# Side-chain swaps in a nanobody against ATP synthase subunit delta

The target was the delta subunit of ATP synthase from a Vulcanimicrobiota bacterium, or possibly one domain of it. Its site combined helices rich in charged residues with a short strand and neighbouring loops.

Target sequence: MANETLARRYAQAVFSLAQEQGVVDRVGRDLETLRDAILLDAQTRAFFVAPVIDRKGKECALTASFSGKTEELALHAVLLLVRKRREPLLAEVVKQYGELEMQARGARPLTITSALELSPRQLDELVKELEQHYATHFEVKHKVDPQLIGGVRIMMGDRRIDGSVAGRLDELSRVLFGATT

Starting nanobody: QVQLQESGGGLVQAGGSLRLSCTTSGRTDGNYVVSWFRQAPGEEREFVGAIRWYSGYTYYADSVKGRFTISRDNAKNTFYLQMNSLKTEDTAVYYCAASNSYSFYGRERDYDYWGQGTQVTVSS

Computed backbone of the complex, before any changes:
Amino acid sequence: MANETLARRYAQAVFSLAQEQGVVDRVGRDLETLRDAILLDAQTRAFFVAPVIDRKGKECALTASFSGKTEELALHAVLLLVRKRREPLLAEVVKQYGELEMQARGARPLTITSALELSPRQLDELVKELEQHYATHFEVKHKVDPQLIGGVRIMMGDRRIDGSVAGRLDELSRVLFGATT
Amino acid sequence: QVQLQESGGGLVQAGGSLRLSCTTSGRTDGNYVVSWFRQAPGEEREFVGAIRWYSGYTYYADSVKGRFTISRDNAKNTFYLQMNSLKTEDTAVYYCAASNSYSFYGRERDYDYWGQGTQVTVSS
Repeated sequence: MANETLARRYAQAVFSLAQEQGVVDRVGRDLETLRDAILLDAQTRAFFVAPVIDRKGKECALTASFSGKTEELALHAVLLLVRKRREPLLAEVVKQYGELEMQARGARPLTITSALELSPRQLDELVKELEQHYATHFEVKHKVDPQLIGGVRIMMGDRRIDGSVAGRLDELSRVLFGATT
Repeated sequence: QVQLQESGGGLVQAGGSLRLSCTTSGRTDGNYVVSWFRQAPGEEREFVGAIRWYSGYTYYADSVKGRFTISRDNAKNTFYLQMNSLKTEDTAVYYCAASNSYSFYGRERDYDYWGQGTQVTVSS
């Protein structure tokens, strides 16, 4: 997605400054708070993203609402999006910041989508096999999609697991989920 | 609800070793990971390492990789942090934490349960 690349640039800048200030987790938390406060209410979202509303007015409203309540770096990141007319990127910037936090811990993202709910034990066993195969640590998001054909889909970041690995994982998935045995 | 209690902190010389314990009590279904964090004075809590609740797989922050080891003893409901080759910059309050969400990224804010912390001081 084109907006993903631009949002990552903003997230990287904020992340680098947060690292220098020792406030990475606090900034991440406050970015999520700001995202939710601004985007979950339809009227607030419409105000925030409207191109016809004066940038100074948006900045004043945001500062009045959040100054002293969040890490300054988090608020300034949102204000920067307003100054650059990049307000629609807010959600993606927050997402990309979280991915940078994961990378700093030496982890890689893994998304597992399954047709049926997985127990914590089932998920741990599947992830263990993947971590052993790829010799890396994963931080896992699990989704249930009942329309999924074939039991599970596994994404390592944006990349689907290749066919040679998929065959071994299909066998493990059948054992763990009781589909064949 | 799971409750966590750390123990085993203390004073140790640089180059030495120390083993922390995190005893769990109570029970919640859905716990996926136990992690260790640490916090030096005036700093944000820093991720140290984690262990998967059921599989026992471990991973570590780069700053401690090769020096620290996380393990578990299911019979005692206890998770351990073995710290070797300690450095003065390892001085901190150490916390154990647990998450009851299977969608997590290993961030401090993803953890629902925290212990009270135990002080580790590494002298030169």

All structures and outcomes described here were computed, with each model judged at its binding interface, and none was measured. Residues were numbered sequentially along each chain, without an antibody scheme.

At the start, the binder's CDR2 loop lay against the target helix carrying Asp124 and Glu131, while CDR3 reached target Asp25, Glu32 and Glu101. Each candidate made one swap in the incumbent, the best design so far, and was compared with it.

## Lysine in place of Ser55

Lysine in place of Ser55, in CDR2, brought a large predicted loss. Serine had rested against target Lys128, its backbone hydrogen-bonded to target Asp124. The candidate could not be placed reliably, perhaps because a long cation suited that neighbourhood poorly.

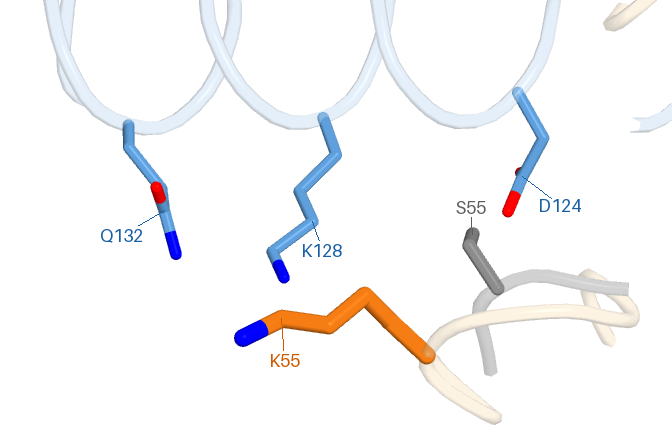
Lysine in place of Ser55 near target Asp124, Lys128 and Gln132, with the old side chain gray, the new one orange and target residues blue. In every panel, a dashed line is a polar contact in that particular model; the text follows the consensus of the predictions, so the two can differ.

## Proline in place of Val33

Proline in place of Val33, in CDR1, was predicted to improve binding and was carried forward. Neither residue held a steady target contact, so proline may have acted by restraining the loop. Binder Arg109 gained packing and a backbone hydrogen bond with target Asp25, while losing its packing against target Glu32.

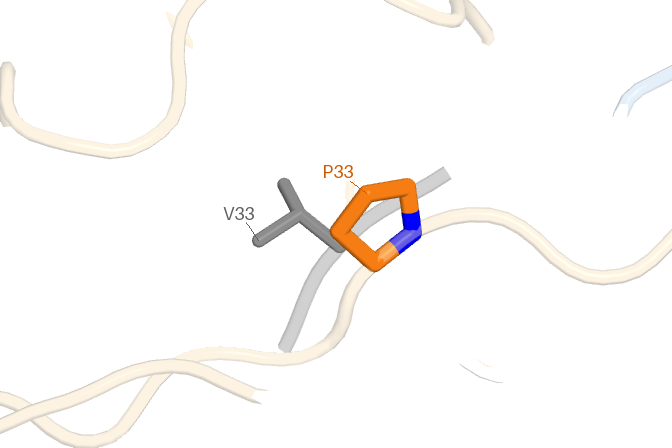
Proline in place of Val33, with no target residue near enough to draw.

## Glycine in place of Arg52

Glycine in place of Arg52, in CDR2, was predicted to be severely damaging. Arginine had lain across target Asp124 and Val127, formed a salt bridge with Glu131 and hydrogen-bonded to the Phe138 backbone. Without that side chain, the nanobody adopted a different pose, with glycine only grazing target Asp36.

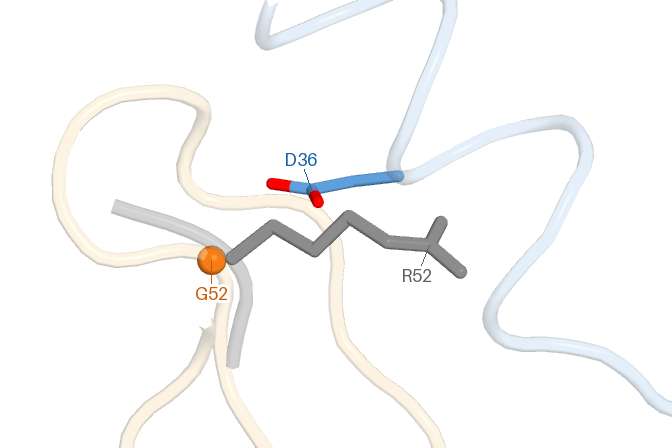
Glycine in place of Arg52 near target Asp36, with the old binder laid onto the new pose.

## Isoleucine in place of Tyr102

Isoleucine in place of Tyr102, in CDR3, was computed to be unfavorable. Tyrosine had covered target Pro120, Leu123, Asp124 and Val140 and hydrogen-bonded to Asp124. Isoleucine, shorter and lacking a hydroxyl, kept only the Leu123 contact.

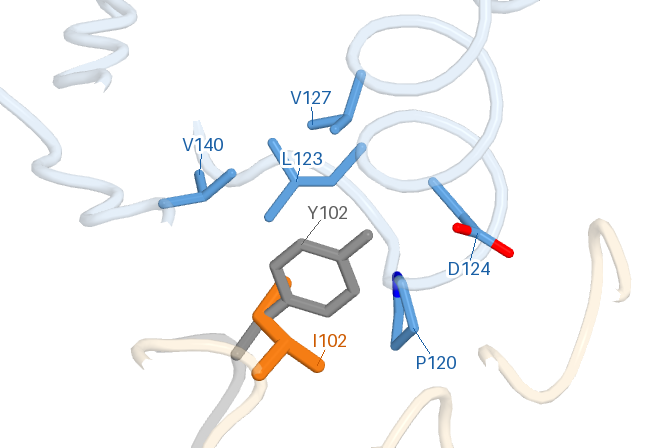
Isoleucine in place of Tyr102 near target Pro120, Leu123, Asp124 and Val140.

## Tryptophan in place of Arg52

Tryptophan in place of Arg52 produced a large predicted loss, and no dependable pose emerged. A neutral ring could not reproduce the salt bridge to target Glu131. Taken with the glycine result, this suggested a need for arginine's charge and reach.

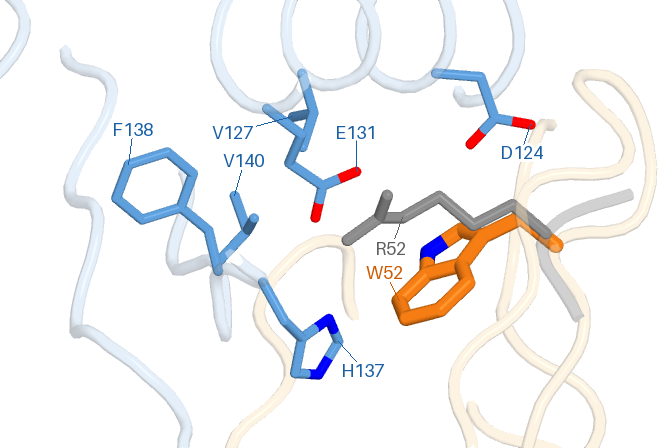
Tryptophan in place of Arg52, laid onto the earlier pose near target Val127, Glu131 and Phe138.

## Lysine in place of Tyr102

Lysine in place of Tyr102 was predicted to be strongly deleterious. It formed a salt bridge with target Glu117 but gave up all of tyrosine's contacts. An ion pair was apparently a poor exchange for broad packing.

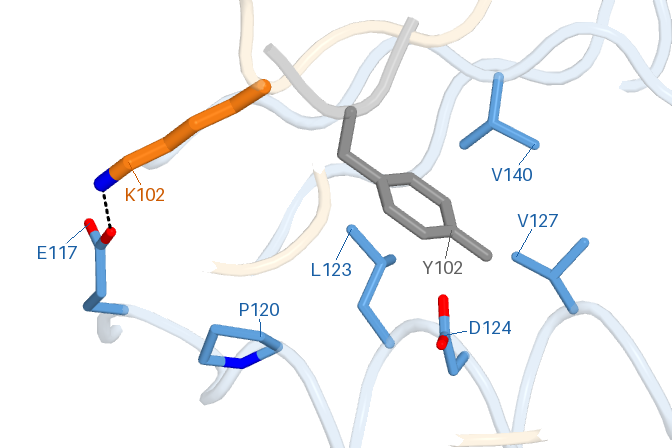
Lysine in place of Tyr102 near target Glu117, Pro120 and Leu123.

## Glutamate in place of Arg109

Glutamate in place of Arg109, in CDR3, was predicted to impair binding greatly. Arginine had formed salt bridges with target Asp25, Glu32 and Glu101. Reversing the charge probably repelled this acidic cluster, and the candidate's placement became uncertain.

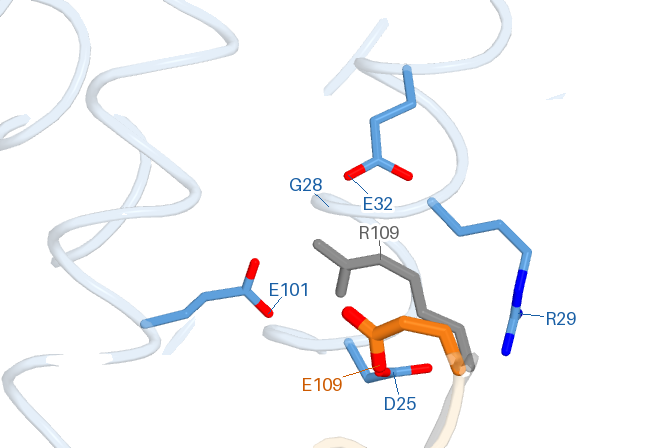
Glutamate in place of Arg109, laid onto the earlier pose near target Asp25, Glu32 and Glu101.

## Asparagine in place of Gly106

Asparagine in place of Gly106, in CDR3, was predicted to be neutral and was not kept. Glycine had only brushed target Arg105 and Glu139, whereas asparagine packed against both and hydrogen-bonded to Glu139. Binder Glu108 and Arg109 lost backbone hydrogen bonds to target Asp25, possibly cancelling the benefit.

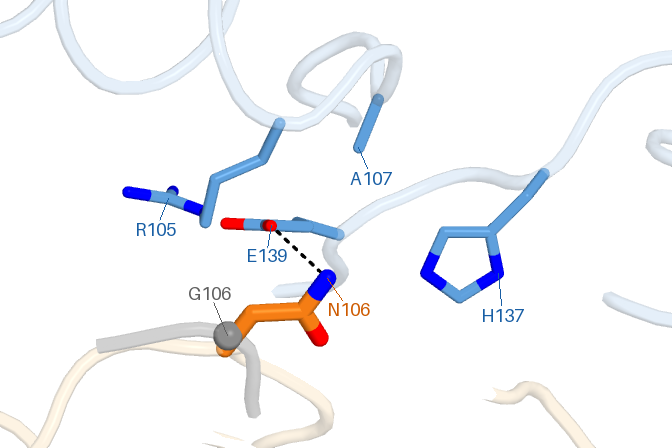
Asparagine in place of Gly106 near target Arg105 and Glu139.

## Methionine in place of Tyr102

Methionine in place of Tyr102 gave a predicted loss. Its flexible, nonpolar chain still met target Pro120 and Leu123, but missed Val140 and could not supply the hydrogen bond to Asp124.

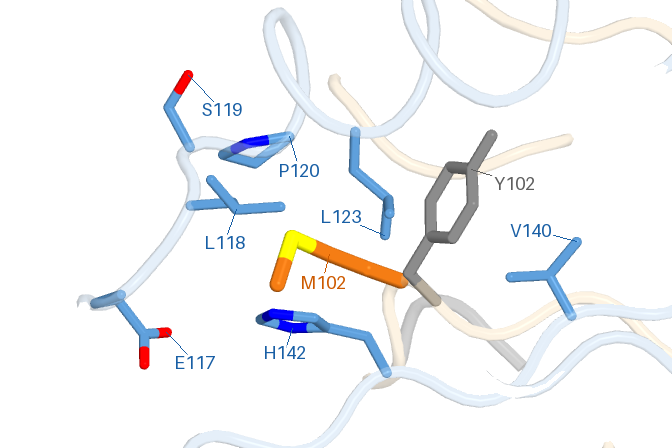
Methionine in place of Tyr102 near target Pro120, Leu123 and Val140.

## Histidine in place of Ser55

Histidine in place of Ser55 was computed to be unfavorable. Packing against target Asp124 and Lys128 survived, but the backbone hydrogen bond to Asp124 disappeared. The larger side chain may have kept the loop from seating closely.

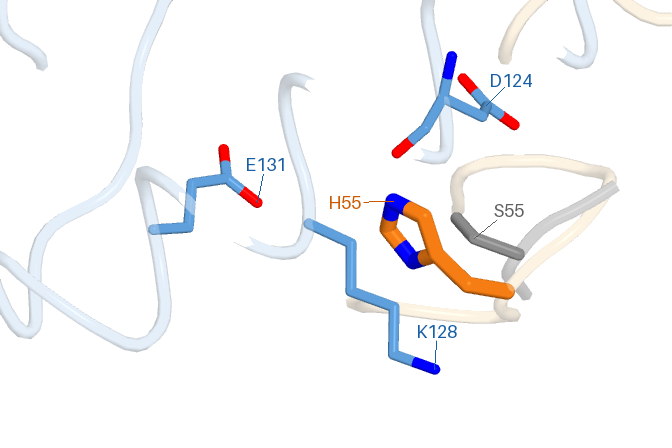
Histidine in place of Ser55 near target Asp124, Lys128 and Glu131.

## Lysine in place of Arg109

Lysine in place of Arg109 was predicted to be damaging. Although still positive, it retained only the salt bridge to target Glu32. Arginine's broad guanidinium group can engage several carboxylates at once, which lysine's single amine apparently could not match here.

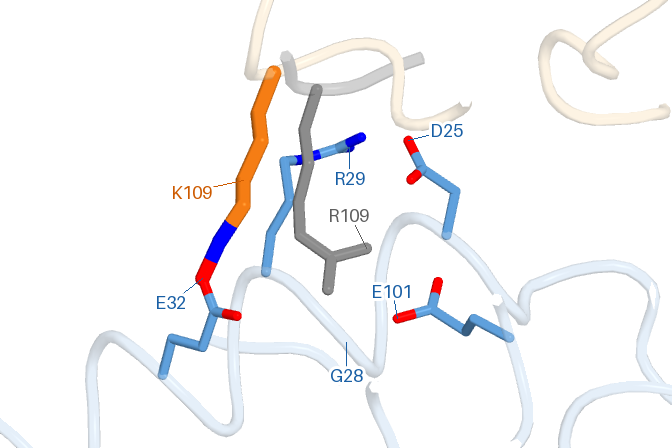
Lysine in place of Arg109 near target Asp25, Glu32 and Glu101.

## Lysine in place of Gly106

Lysine in place of Gly106 led to a predicted loss. It gained packing and a backbone hydrogen bond with target Glu139, but binder Tyr59 lost its bond to the backbone of target Arg105. Accommodating the longer chain may have disturbed its surroundings.

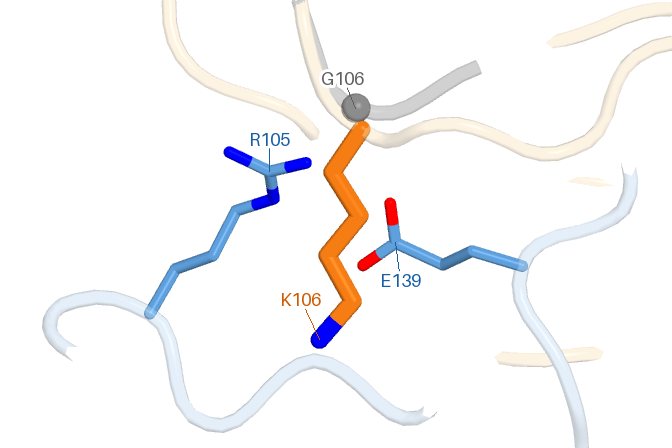
Lysine in place of Gly106 near target Arg105 and Glu139.

## Lysine in place of Ser55, with Pro33 present

Lysine in place of Ser55, now made in the Pro33 incumbent, was predicted to impair binding. It formed a salt bridge with target Glu125 but gave up the backbone hydrogen bond to target Asp124. As with histidine, extra size seemed to interfere with close seating.

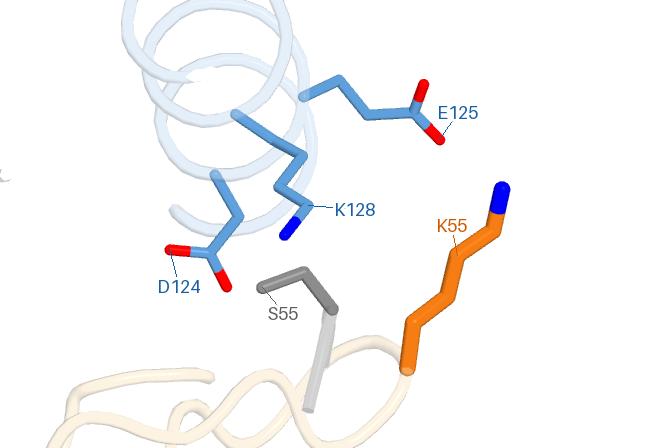
Lysine in place of Ser55 near target Asp124, Glu125 and Lys128.

## Threonine in place of Tyr54

Threonine in place of Tyr54, in CDR2, was computed to be highly unfavorable. Tyrosine had spanned target Pro120, Arg121 and Asp124, its backbone hydrogen-bonded to Asp124. Threonine reached only Arg121, suggesting that the ring's breadth helped hold the loop on this helix.

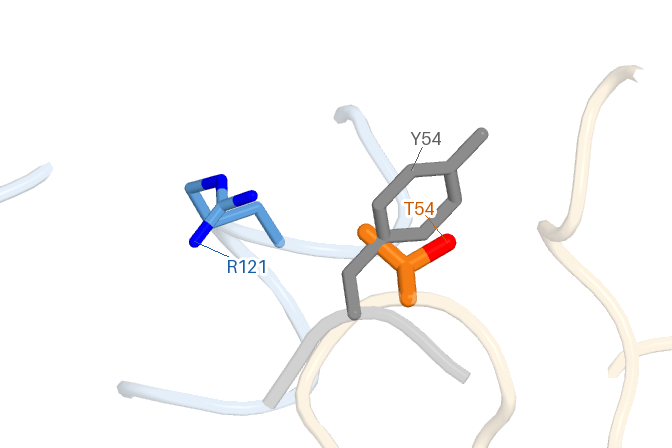
Threonine in place of Tyr54 near target Arg121, with the old binder laid onto the new pose.

## Glutamine in place of Tyr102

Glutamine in place of Tyr102 was predicted to be deleterious. The polar amide made no lasting contact where tyrosine had covered a largely nonpolar patch. Binder Arg52 also shifted its salt bridge from target Glu131 to Asp124.

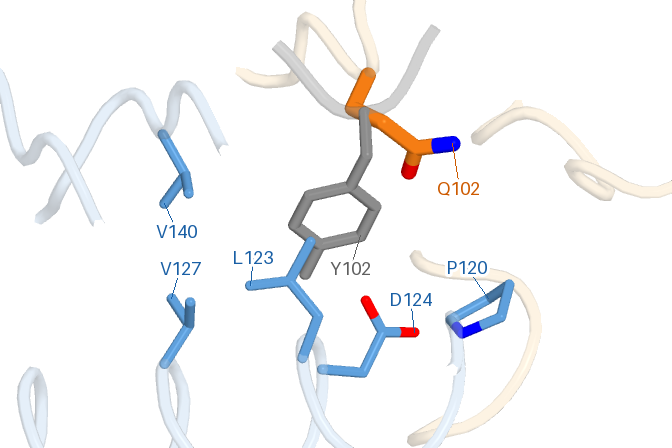
Glutamine in place of Tyr102 near target Pro120, Leu123 and Val140.

## Tryptophan in place of Gly106

Tryptophan in place of Gly106 caused a large predicted loss. The ring lay against target Arg105 and Ala107, but binder framework residue Glu44 lost its contacts with target Gly22 and Val24. Bulk here may have shifted another part of the interface.

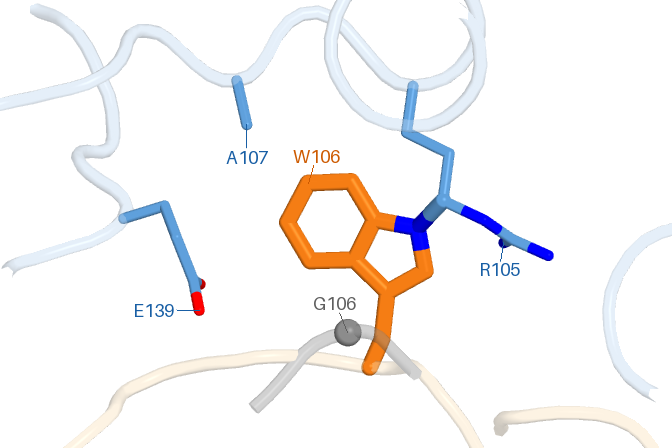
Tryptophan in place of Gly106 near target Arg105, Ala107 and Glu139.

## Histidine in place of Glu108

Histidine in place of Glu108, in CDR3, was predicted to be tolerated, leaving the incumbent unchanged. Glutamate had made a backbone hydrogen bond to target Asp25 despite their like charges. Histidine packed against and hydrogen-bonded to that aspartate, but binder Arg109 lost its own backbone bond there, perhaps offsetting the relief from repulsion.

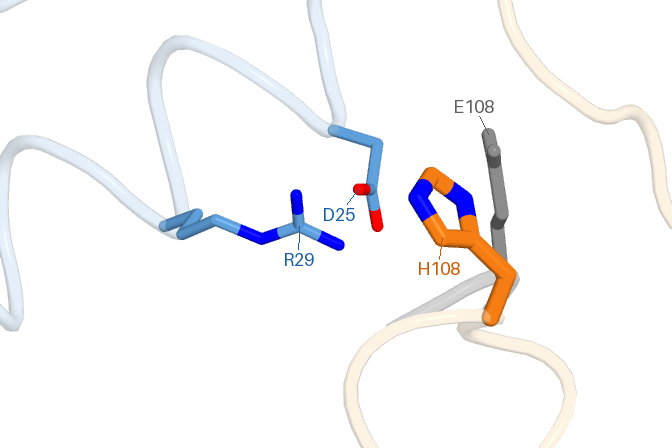
Histidine in place of Glu108 near target Asp25 and Arg29.

## Glycine in place of Tyr105

Glycine in place of Tyr105, in CDR3, yielded a predicted gain and was kept. Both residues merely skimmed target Glu139. Elsewhere, binder Tyr57 and Arg109 regained packing against target His137 and Glu32, respectively, while binder Arg52 lost its bond to the backbone of target Phe138. These mixed changes did not clearly explain the result.

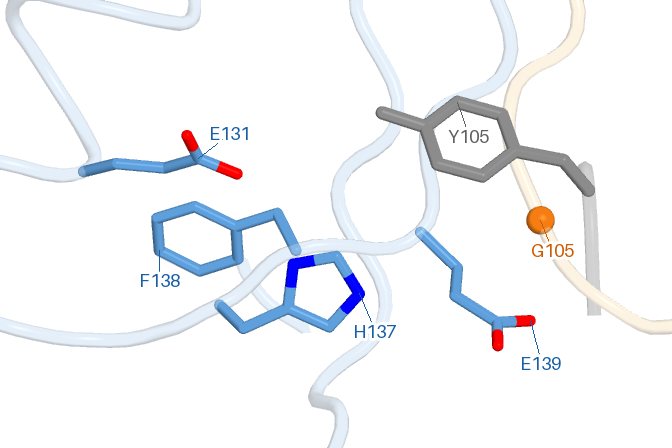
Glycine in place of Tyr105 near target His137, Phe138 and Glu139.

## Proline in place of Val33 with glycine in place of Tyr105

The best design overall carried these two swaps and showed a large predicted gain over the start. Its confidently modelled interface included backbone hydrogen bonds from binder Tyr102 and Phe104 to target strand residues His142 and Val140, respectively, and a salt bridge from binder Asp110 to target Lys141.

Final nanobody: QVQLQESGGGLVQAGGSLRLSCTTSGRTDGNYPVSWFRQAPGEEREFVGAIRWYSGYTYYADSVKGRFTISRDNAKNTFYLQMNSLKTEDTAVYYCAASNSYSFGGRERDYDYWGQGTQVTVSS

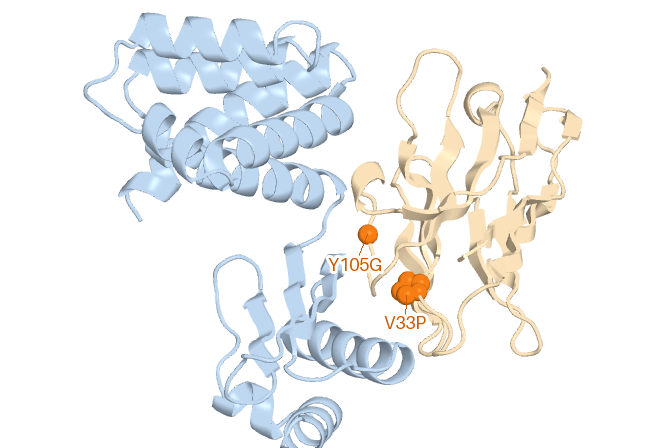
The final complex, with the target pale blue, the binder pale orange and the changed residues, Pro33 and Gly105, as orange spheres.

## What this target wanted from a binder

The predictions favored arginine at binder positions 52 and 109, the first facing target Glu131 and the second the cluster of target Asp25, Glu32 and Glu101. They also favored tyrosine at binder positions 54 and 102, giving broad coverage around target Pro120 and Asp124. Every replacement tried at these four positions brought a predicted loss, even lysine for arginine.

Elsewhere in the binder, the models preferred a small serine at 55, glycine or asparagine at 106, and proline at 33 and glycine at 105, where direct contact was minimal. Position 108 accepted glutamate or histidine. The predictions argued against negative charge at 109, long or bulky side chains at 55 and 106, and trading established packing or backbone hydrogen bonds for an isolated salt bridge.